Mutational analysis of a minibinder against 3-oxoacyl-[acyl-carrier protein] reductase

The target was 3-oxoacyl-[acyl-carrier protein] reductase from Actinomycetes.

Target sequence: MSDRVAVVTGAGRGLGAAIATTLHTAGHRVALLDLDGDSASAAAAALDPTGATAVGVRADVADPVELRTALRDAADQLGSPDVLVNNAGRTVPRSVWDIELDEWDDVLATNLRSVLVATRELAPAMRERGFGRVVNMASLAGQQGGLIAGAHYAASKAGIIVLTKVFAKDLAASGVTVNAVAPAAVRTPVMDDMDPAELARSTAGIPVGRLGRPEEVAELVGFLCREDAGYITGATVDINGGISMR

Starting binder sequence: MSDEEPTASDLRRFIMDLALEGDPDFLYDLHDEAEKAGAPLDMPGGLAFIRENMPGVYEVFRDRIAELFK

Here is the predicted structure of the unmutated complex.
């Protein structure tokens, strides 16, 4: 466990940074990939300023060549990855009637195609070693859609759920698991200044009575990456405080 | 006009609705854009900020506001 290498995409901030922190605390060496190379480097330095156990790598995951290059660079610096967390995501709230096709293509390339590319790059070596953990960040929007979240975002997250099952089935006999996590109602910095009474009213519809913390989502991701989690594959695990149940 | 004008509370409710739909990536983008512009979202004129800097978001928000004030 402590010698295993993890890659997290979209790791310069938010859920990705929290996931990288959780994996690093668990003893992984972690490559933090992000479109913003400075953010990736700063997040890695916060984990390990020496760079021995955490490195930042700039990557636009929407560009397959750049993504594969970044994954190979991560492997050169830290060793061949046994853990992949596909967290990079892009969204634009947009009416389904107004989505420009270039925007559609870009959102799908970032959110969905990048999962295909990264998994195809890293999973063969995981299969050969007989161990791997792939966790894909989906969303509640991918399960039920929404009026505010853009349809291209929702479609990409639904595609991740299905792609998770395809890779899980193909890789299961090799000791590689592939799972998705579908969050909703997670606290973000834009909410930090909310009045407590207003926040309470806005969260009244969440059965647990509060927003989730990024660290709670990260702990679930960390659990799915454990050796003891090897019977869980092809699953999409909902983490939303109970606002959606299936 | 002023009774029908969206408030900072309306903007925060829109942000919460988006979070409840499961789109945290946009909320991080929104925060980063506001910080880059030196303009926290809960300041007076937050709607004008979104309108000028995030026109696609403003269109969705405008449609929701029109629904809320009917």
């Amino acid at each position: 466990m402590s010698d295993r290498v993890a890659v997290v995409t979209g790791a310069g901030r938010g859920l990705g940074a929290a996931i990288a922190t959780t994996l690093h605390t668990a003893g992984h060496r972690v490559a933090l990939l992000d479109l913003d190379g400075d953010s990736a480097s700063a997040a890695a330095a916060a984990l390990d300023p020496t760079g021995a156990t955490a490195v930042g790598v700039r990557a636009d995951v929407a560009d397959p060549v750049e993504l594969r290059t970044a994954l190979r660079d991560a492997a050169d610096q830290l060793g061949s990855p046994d853990v992949l967390v596909n967290n990079a995501g892009r969204t634009v709230p947009r009416s389904v009637w107004d989505i420009e096709l270039d925007e559609w293509d870009d959102v799908l390339a970032t959110n969905l195609r990048s999962v295909l590319v990264a998994t195809r790059e890293l999973a063969p070596a995981m299969r050969e070693r007989g161990f791997g953990r792939v966790v894909n960040m989906a969303s509640l929007a991918g399960q039920q859609g929404g009026l505010i979240a853009g349809a291209h975002y929702a479609a990409s997250k639904a595609g991740i759920i299905v792609l998770t099952k395809v890779f899980a089935k193909d890789l299961a006999a090799s000791g590689v698991t592939v799972n998705a996590v579908a969050p909703a109602a997670v606290r973000t910095p834009v909410m930090d200044d909310m009045d407590p009474a207003e926040l309470a009213r806005s969260t009244a519809g969440i059965p647990v009575g509060r927003l989730g913390r990024p660290e709670e989502v990260a702990e679930l991701v960390g659990f799915l990456c454990r050796e003891d989690a090897g019977y869980i594959t092809g699953a999409t695990v909902d983490i939303n405080g109970g606002i959606s149940m299936r | 006009m002023s009774d029908e004008e969206p408030t900072a509370s309306d903007l925060r409710r829109f942000i919460m609705d988006l979070a409840l739909e499961g789109d945290p990536d946009f909320l991080y983008d929104l925060h980063d854009e506001a910080e880059k512009a030196g303009a926290p979202l809960d300041m007076p004129g937050g709607l004008a900020f979104i309108r000028e800097n995030m026109p696609g978001v403003y269109e969705v928000f405008r449609d929701r506001i029109a629904e809320l004030f009917k």

All structures and binding effects were computed rather than measured.

Round 1. Binder Pro24, which began helix 2 and only grazed target Leu15, Tyr153 and Thr188, was mutated to Leu. The mutant looked like a large improvement in predicted binding and became the working design. Leu24 rested against target Val186, suggesting that the longer hydrophobic side chain filled space that proline could not reach.

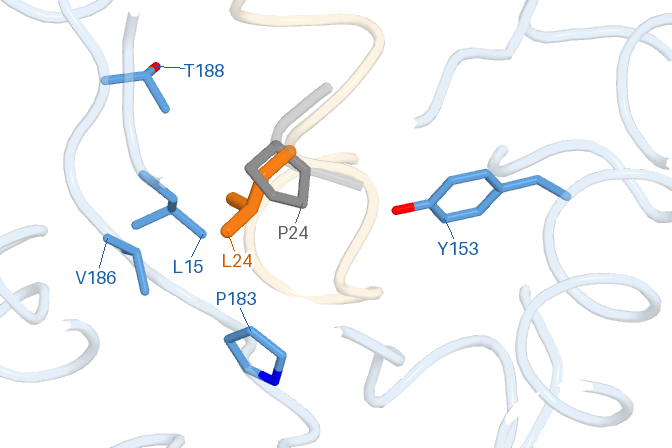
Pro24 to Leu near target Leu15, Tyr153 and Val186, with the old side chain gray, the new one orange and target residues blue. Dashes in these pictures mark polar contacts in a single prediction; only those that persist from model to model count as bonds in the text.

Round 2. Asp17 to Glu was paired with Tyr28 to Asp. In helix 1, Asp17 had touched target Ile148; in helix 2, Tyr28 had covered target Arg13, Gly14, Thr188 and Pro189. Engagement was predicted to be roughly preserved, and the pair was not adopted. Glu17 still met Ile148, while Asp28 retained only Arg13, including a backbone hydrogen bond.

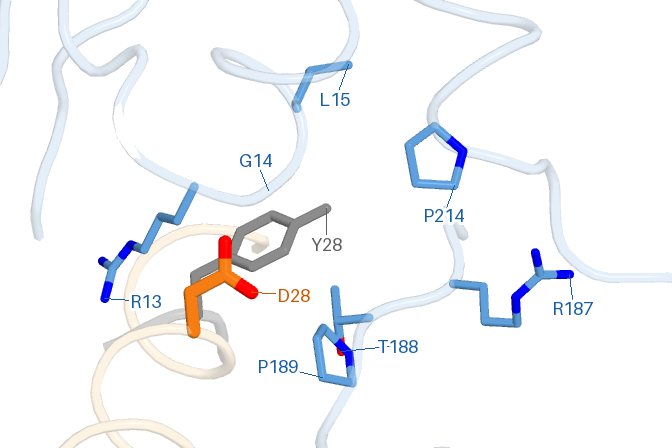
Tyr28 to Asp near target Arg13, Gly14, Thr188 and Pro189.

Round 3. Arg12 to Ile in helix 1 accompanied Asp29 to Trp in helix 2. The original residues formed salt bridges with target Glu198 and Arg13, respectively. The pair appeared to compromise predicted binding severely. Ile12 kept contact with target Met194 and Glu198, but Trp29 found no stable partner. Losing both bridges was a plausible cause, though neither mutation was isolated.

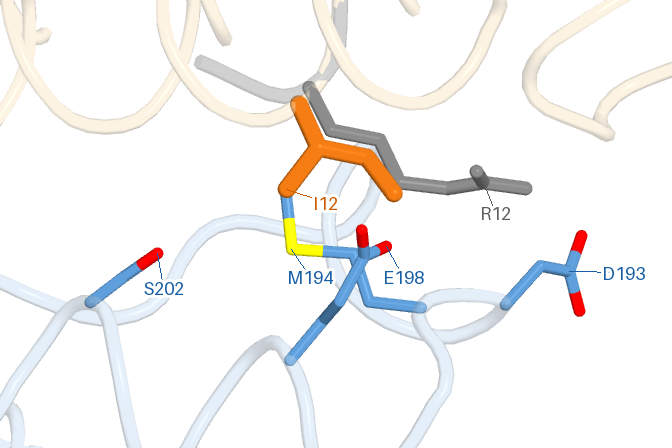
Arg12 to Ile near target Met194 and Glu198.

Round 4. Gly22 to Ile altered the loop between helices 1 and 2, where the glycine backbone hydrogen-bonded to target Ser139 and Tyr153. The mutant was predicted to be a far looser partner. It could not be placed reliably on the target; a bulky, branched residue may not have fitted this turn.

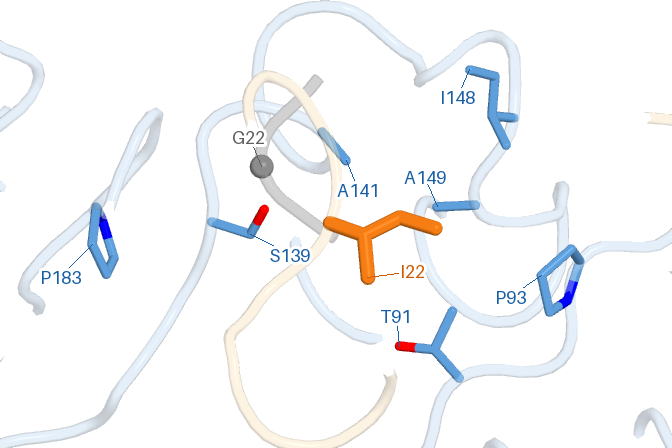
Gly22 to Ile with target Ser139, Ala141 and Pro183.

Round 5. Asp25 to Phe replaced a helix 2 residue that touched target Gly89 and Arg90 and hydrogen-bonded to Tyr153. The computed effect on binding was negative. Phe25 lay against target Ala88, Gly89 and Tyr153 without the hydrogen bond, suggesting that nonpolar bulk was a poor substitute for the polar contact.

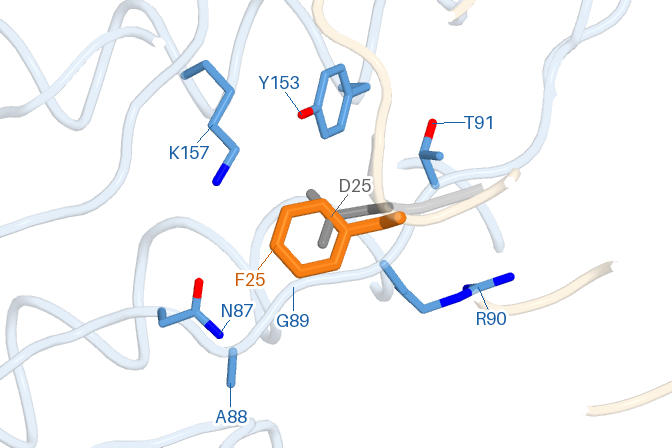
Asp25 to Phe near target Ala88, Gly89 and Tyr153.

Round 6. Tyr28 to Val removed the ring spanning target Arg13, Gly14, Thr188 and Pro189. The mutant looked like a large step backward in predicted binding. Val28 reached the first three but lost Pro189 and the backbone hydrogen bond to Arg13, either of which could have contributed.

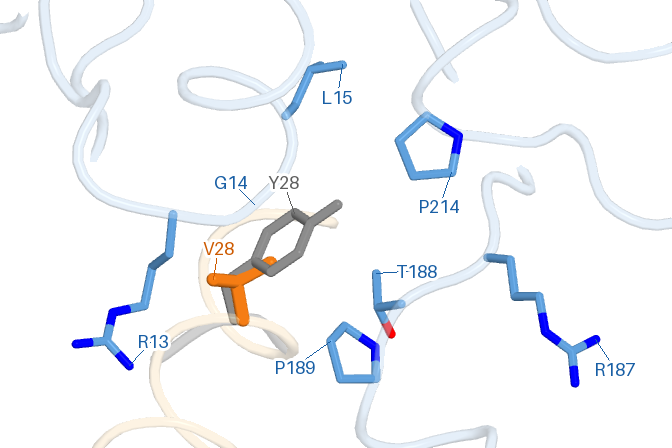
Tyr28 to Val near target Arg13, Gly14, Thr188 and Pro189.

Round 7. Tyr28 to Asp, again removing that ring, was combined with Asp42 to Thr, at a loop position that skimmed target Asp193. Modelled engagement was about the same, and the working design was retained. Asp28 kept its contact and backbone hydrogen bond with target Arg13, and Thr42 remained peripheral. Binder Leu24 gained contacts with target Tyr153 and Pro183, possibly offsetting the missing ring.

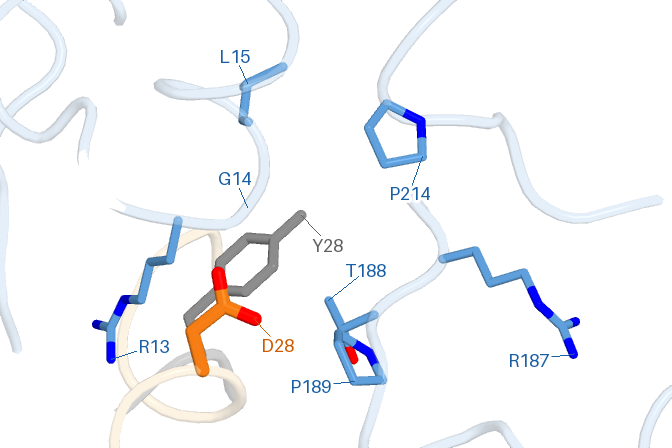
Tyr28 to Asp with target Arg13, Thr188 and Pro189.

Round 8. His31 to Ile changed a helix 2 residue lying against target Pro189 and Val190. The mutation appeared to weaken predicted binding greatly. No dependable bound arrangement emerged, so contacts could not explain the loss.

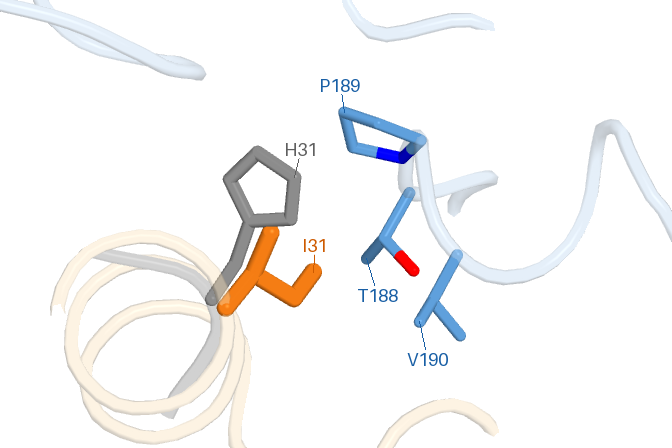
His31 to Ile with target Thr188, Pro189 and Val190.

Round 9. Leu18 to Ala shortened a helix 1 side chain that bridged target Pro93 and Ile148. The resulting binder was modelled as a looser partner. Ala18 reached only Ile148, and the reduced hydrophobic coverage probably outweighed contacts gained elsewhere.

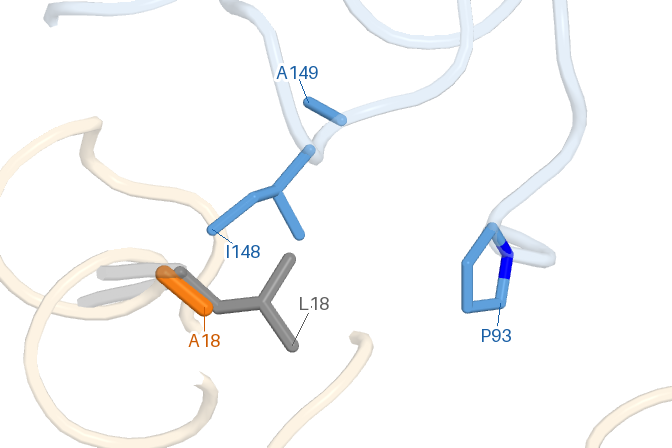
Leu18 to Ala near target Pro93, Ile148 and Ala149.

Round 10. Val57 to Glu put a charge where helix 4 met target Pro93. The predicted effect on binding was negative. Glu57 made no lasting target contact, consistent with a carboxylate being ill suited to the nonpolar proline ring.

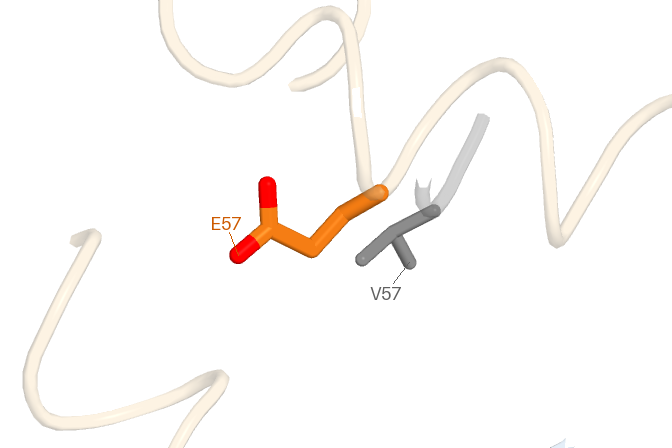
Val57 to Glu, with the old binder laid onto the new pose and no target residue close enough to draw.

Round 11. Tyr28 to Asp was made alone, at the position facing target Arg13, Gly14, Thr188 and Pro189. The mutant looked like a major setback for predicted binding. Asp28 touched only Arg13 and lacked the backbone hydrogen bond. That bond survived in rounds 2 and 7 but not in round 6, so it may have mattered more than the ring's packing. How the accompanying mutations might have preserved it was unclear.

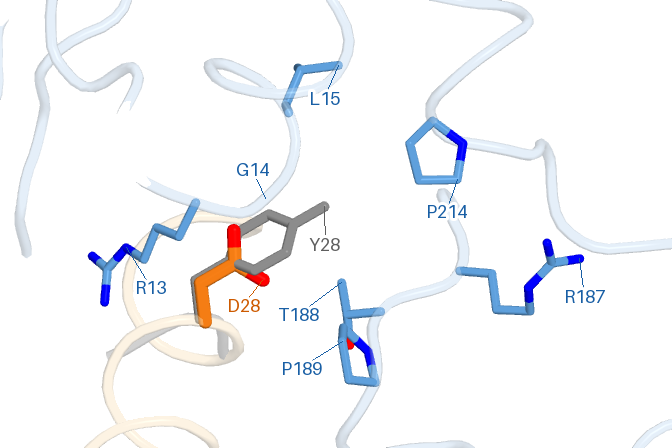
Tyr28 to Asp beside target Arg13, Gly14 and Pro189.

Round 12. Arg64 to His changed a helix 4 residue resting on target Ile148. Engagement was predicted to be enhanced, and His64 joined Leu24 in the working design. His64 kept the same partner and binder Leu18 gained target Ala149, but binder Arg12 lost its salt bridge and Gly22 its bond to target Tyr153. These mixed changes did not clearly explain the gain.

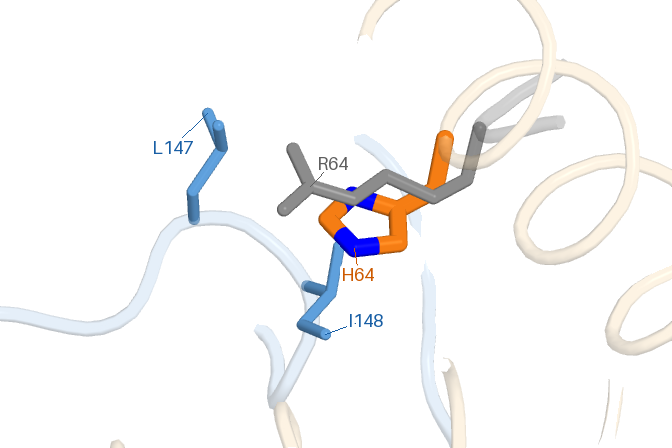
Arg64 to His near target Leu147 and Ile148.

Round 13. Asp17 to Val replaced a helix 1 residue that now only brushed target Ile148. The mutation appeared to compromise computed binding severely. Val17 made fuller contact with Ile148, while binder Leu18 lost target Ala149. The contacts offered little explanation; the lost charge or valine's low helix propensity may have been responsible.

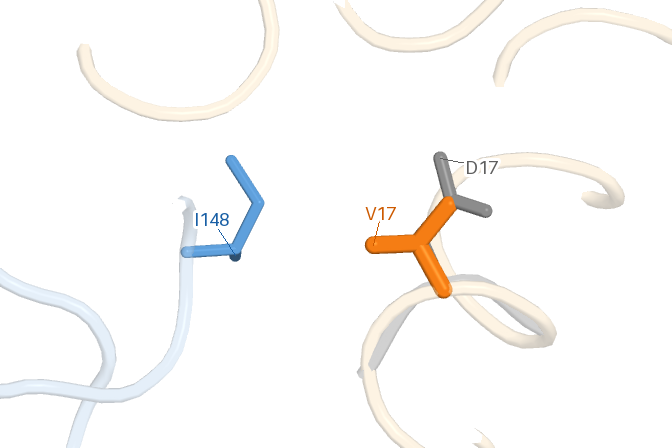
Asp17 to Val near target Ile148.

Round 14. Arg12 to Gln neutralized a side chain that, in this working design, lay against target Met194 without a salt bridge. The mutant was predicted to be an essentially unchanged partner and was not kept. Gln12 retained Met194 and hydrogen-bonded to the backbone of target Asp195, suggesting that a long polar residue could stand in for arginine.

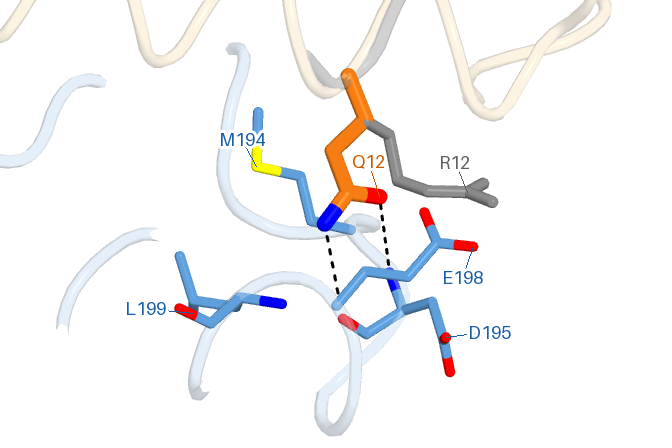
Arg12 to Gln near target Met194, Asp195 and Glu198.

Round 15. Gly56 to Asp added a side chain where helix 4 made marginal contact with target Pro93 and Arg94. The modelled effect on binding was about neutral, and Gly56 was retained. Asp56 formed a salt bridge with Arg94, perhaps too exposed to solvent to contribute much.

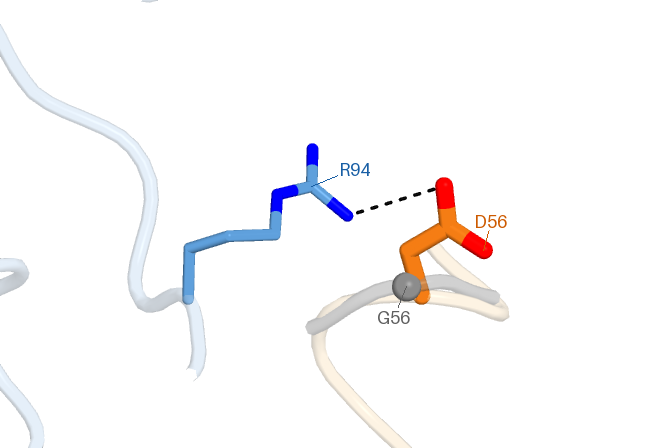
Gly56 to Asp near target Arg94.

Round 16. Phe26 to Trp enlarged a helix 2 ring seated on target Pro93. The mutant looked like a step backward in predicted binding. Trp26 reached target Thr91 as well as Pro93, and polar contacts appeared elsewhere, so the contacts did not account for the decline.

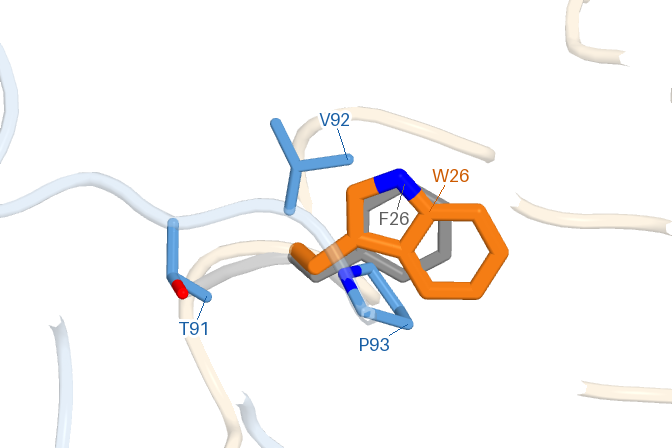
Phe26 to Trp near target Thr91, Val92 and Pro93.

Round 17. Gly46 to Tyr in helix 3 was paired with Phe69 to Lys in helix 4; neither original residue touched the target consistently. Predicted engagement was enhanced, and both mutations entered the working design. Tyr46 met target Val190 as binder His31 released it, and Lys69 stayed off the interface. Binder Met43 gained target Asp193, and binder Arg12 recovered its salt bridge. The new aromatic contact may have helped, but neither mutation was tested alone.

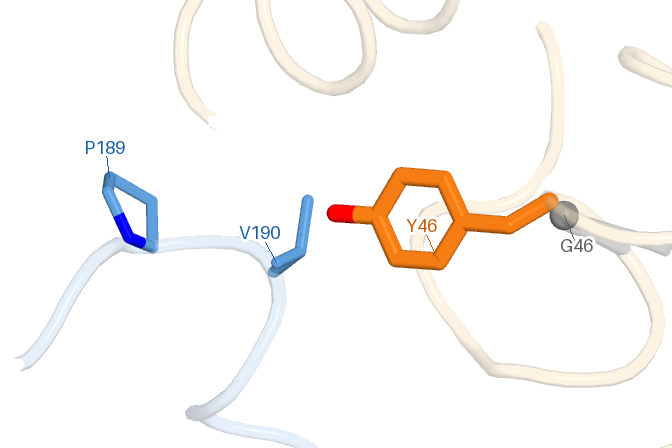
Gly46 to Tyr near target Pro189 and Val190.

Round 18. Gly22 to Ser was combined with His31 to Tyr. The glycine backbone had bonded to target Ser139, and the histidine had touched target Pro189. The pair appeared to compromise predicted binding. Ser22 added hydrogen bonds to target Ser139, Tyr153 and Pro183, and Tyr31 added target Val190. However, binder Glu21 lost its backbone bond to target Ala141, and binder Leu18 and Leu20 lost some packing. Serine may have displaced the loop, although the two mutations were not separated.

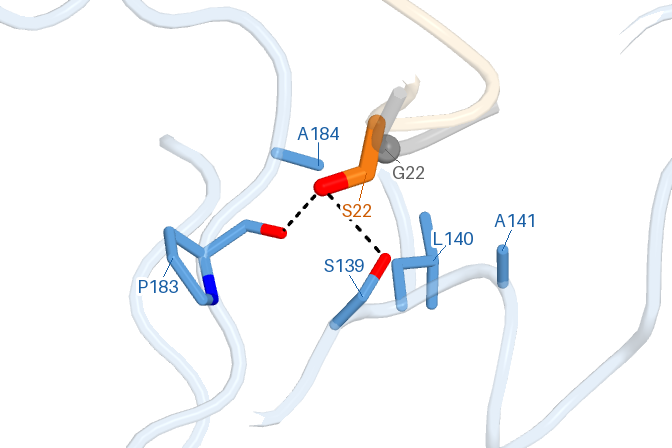
Gly22 to Ser near target Ser139, Leu140, Pro183 and Ala184.

The best design came from round 17 and carried Pro24 to Leu, Gly46 to Tyr, Arg64 to His and Phe69 to Lys. Its interface was modelled with confidence, and its predicted binding was far better than that of the starting binder.

Final binder sequence: MSDEEPTASDLRRFIMDLALEGDLDFLYDLHDEAEKAGAPLDMPGYLAFIRENMPGVYEVFRDHIAELKK

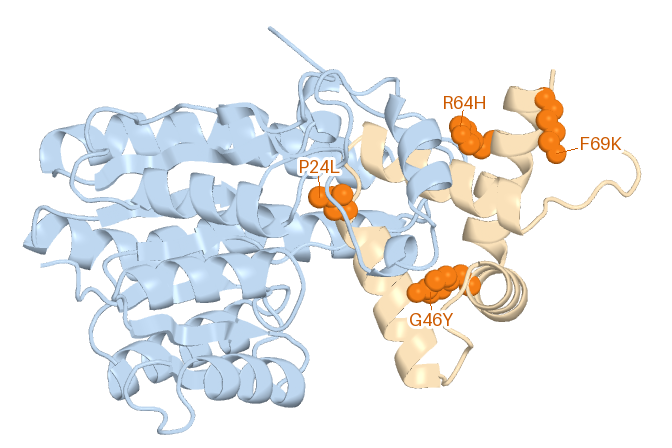
The final complex, with the target pale blue, the binder pale orange and side chains that differ from the start as orange spheres.

Overall, the predictions favored an interface centered on binder helices 1 and 2 and the turn between them. There they favored glycine at 22, leucine at 24 against target Val186, and aspartate at 25 to engage target Tyr153 and Lys157. Binder Glu21, never varied, bonded to the backbone of target Leu147 to Ala149. Target Pro93 was best served by the hydrophobic binder residues Leu18, Phe26 and Val57, and target Ile148 by histidine rather than arginine at binder position 64. Target Arg13 was held by the backbone bond of binder Tyr28 and the acids at 29 and 32, while binder His31 and Tyr46 covered target Pro189 and Val190. Binder position 12 accepted arginine or glutamine.

The predictions disfavored bulk at binder position 22, phenylalanine at 25, alanine at 18, tryptophan at 26, glutamate at 57, and the beta-branched residues tried at 17, 28 and 31. Aspartate at 28 was tolerated only alongside a second mutation. Added contacts alone did not reliably improve predicted binding.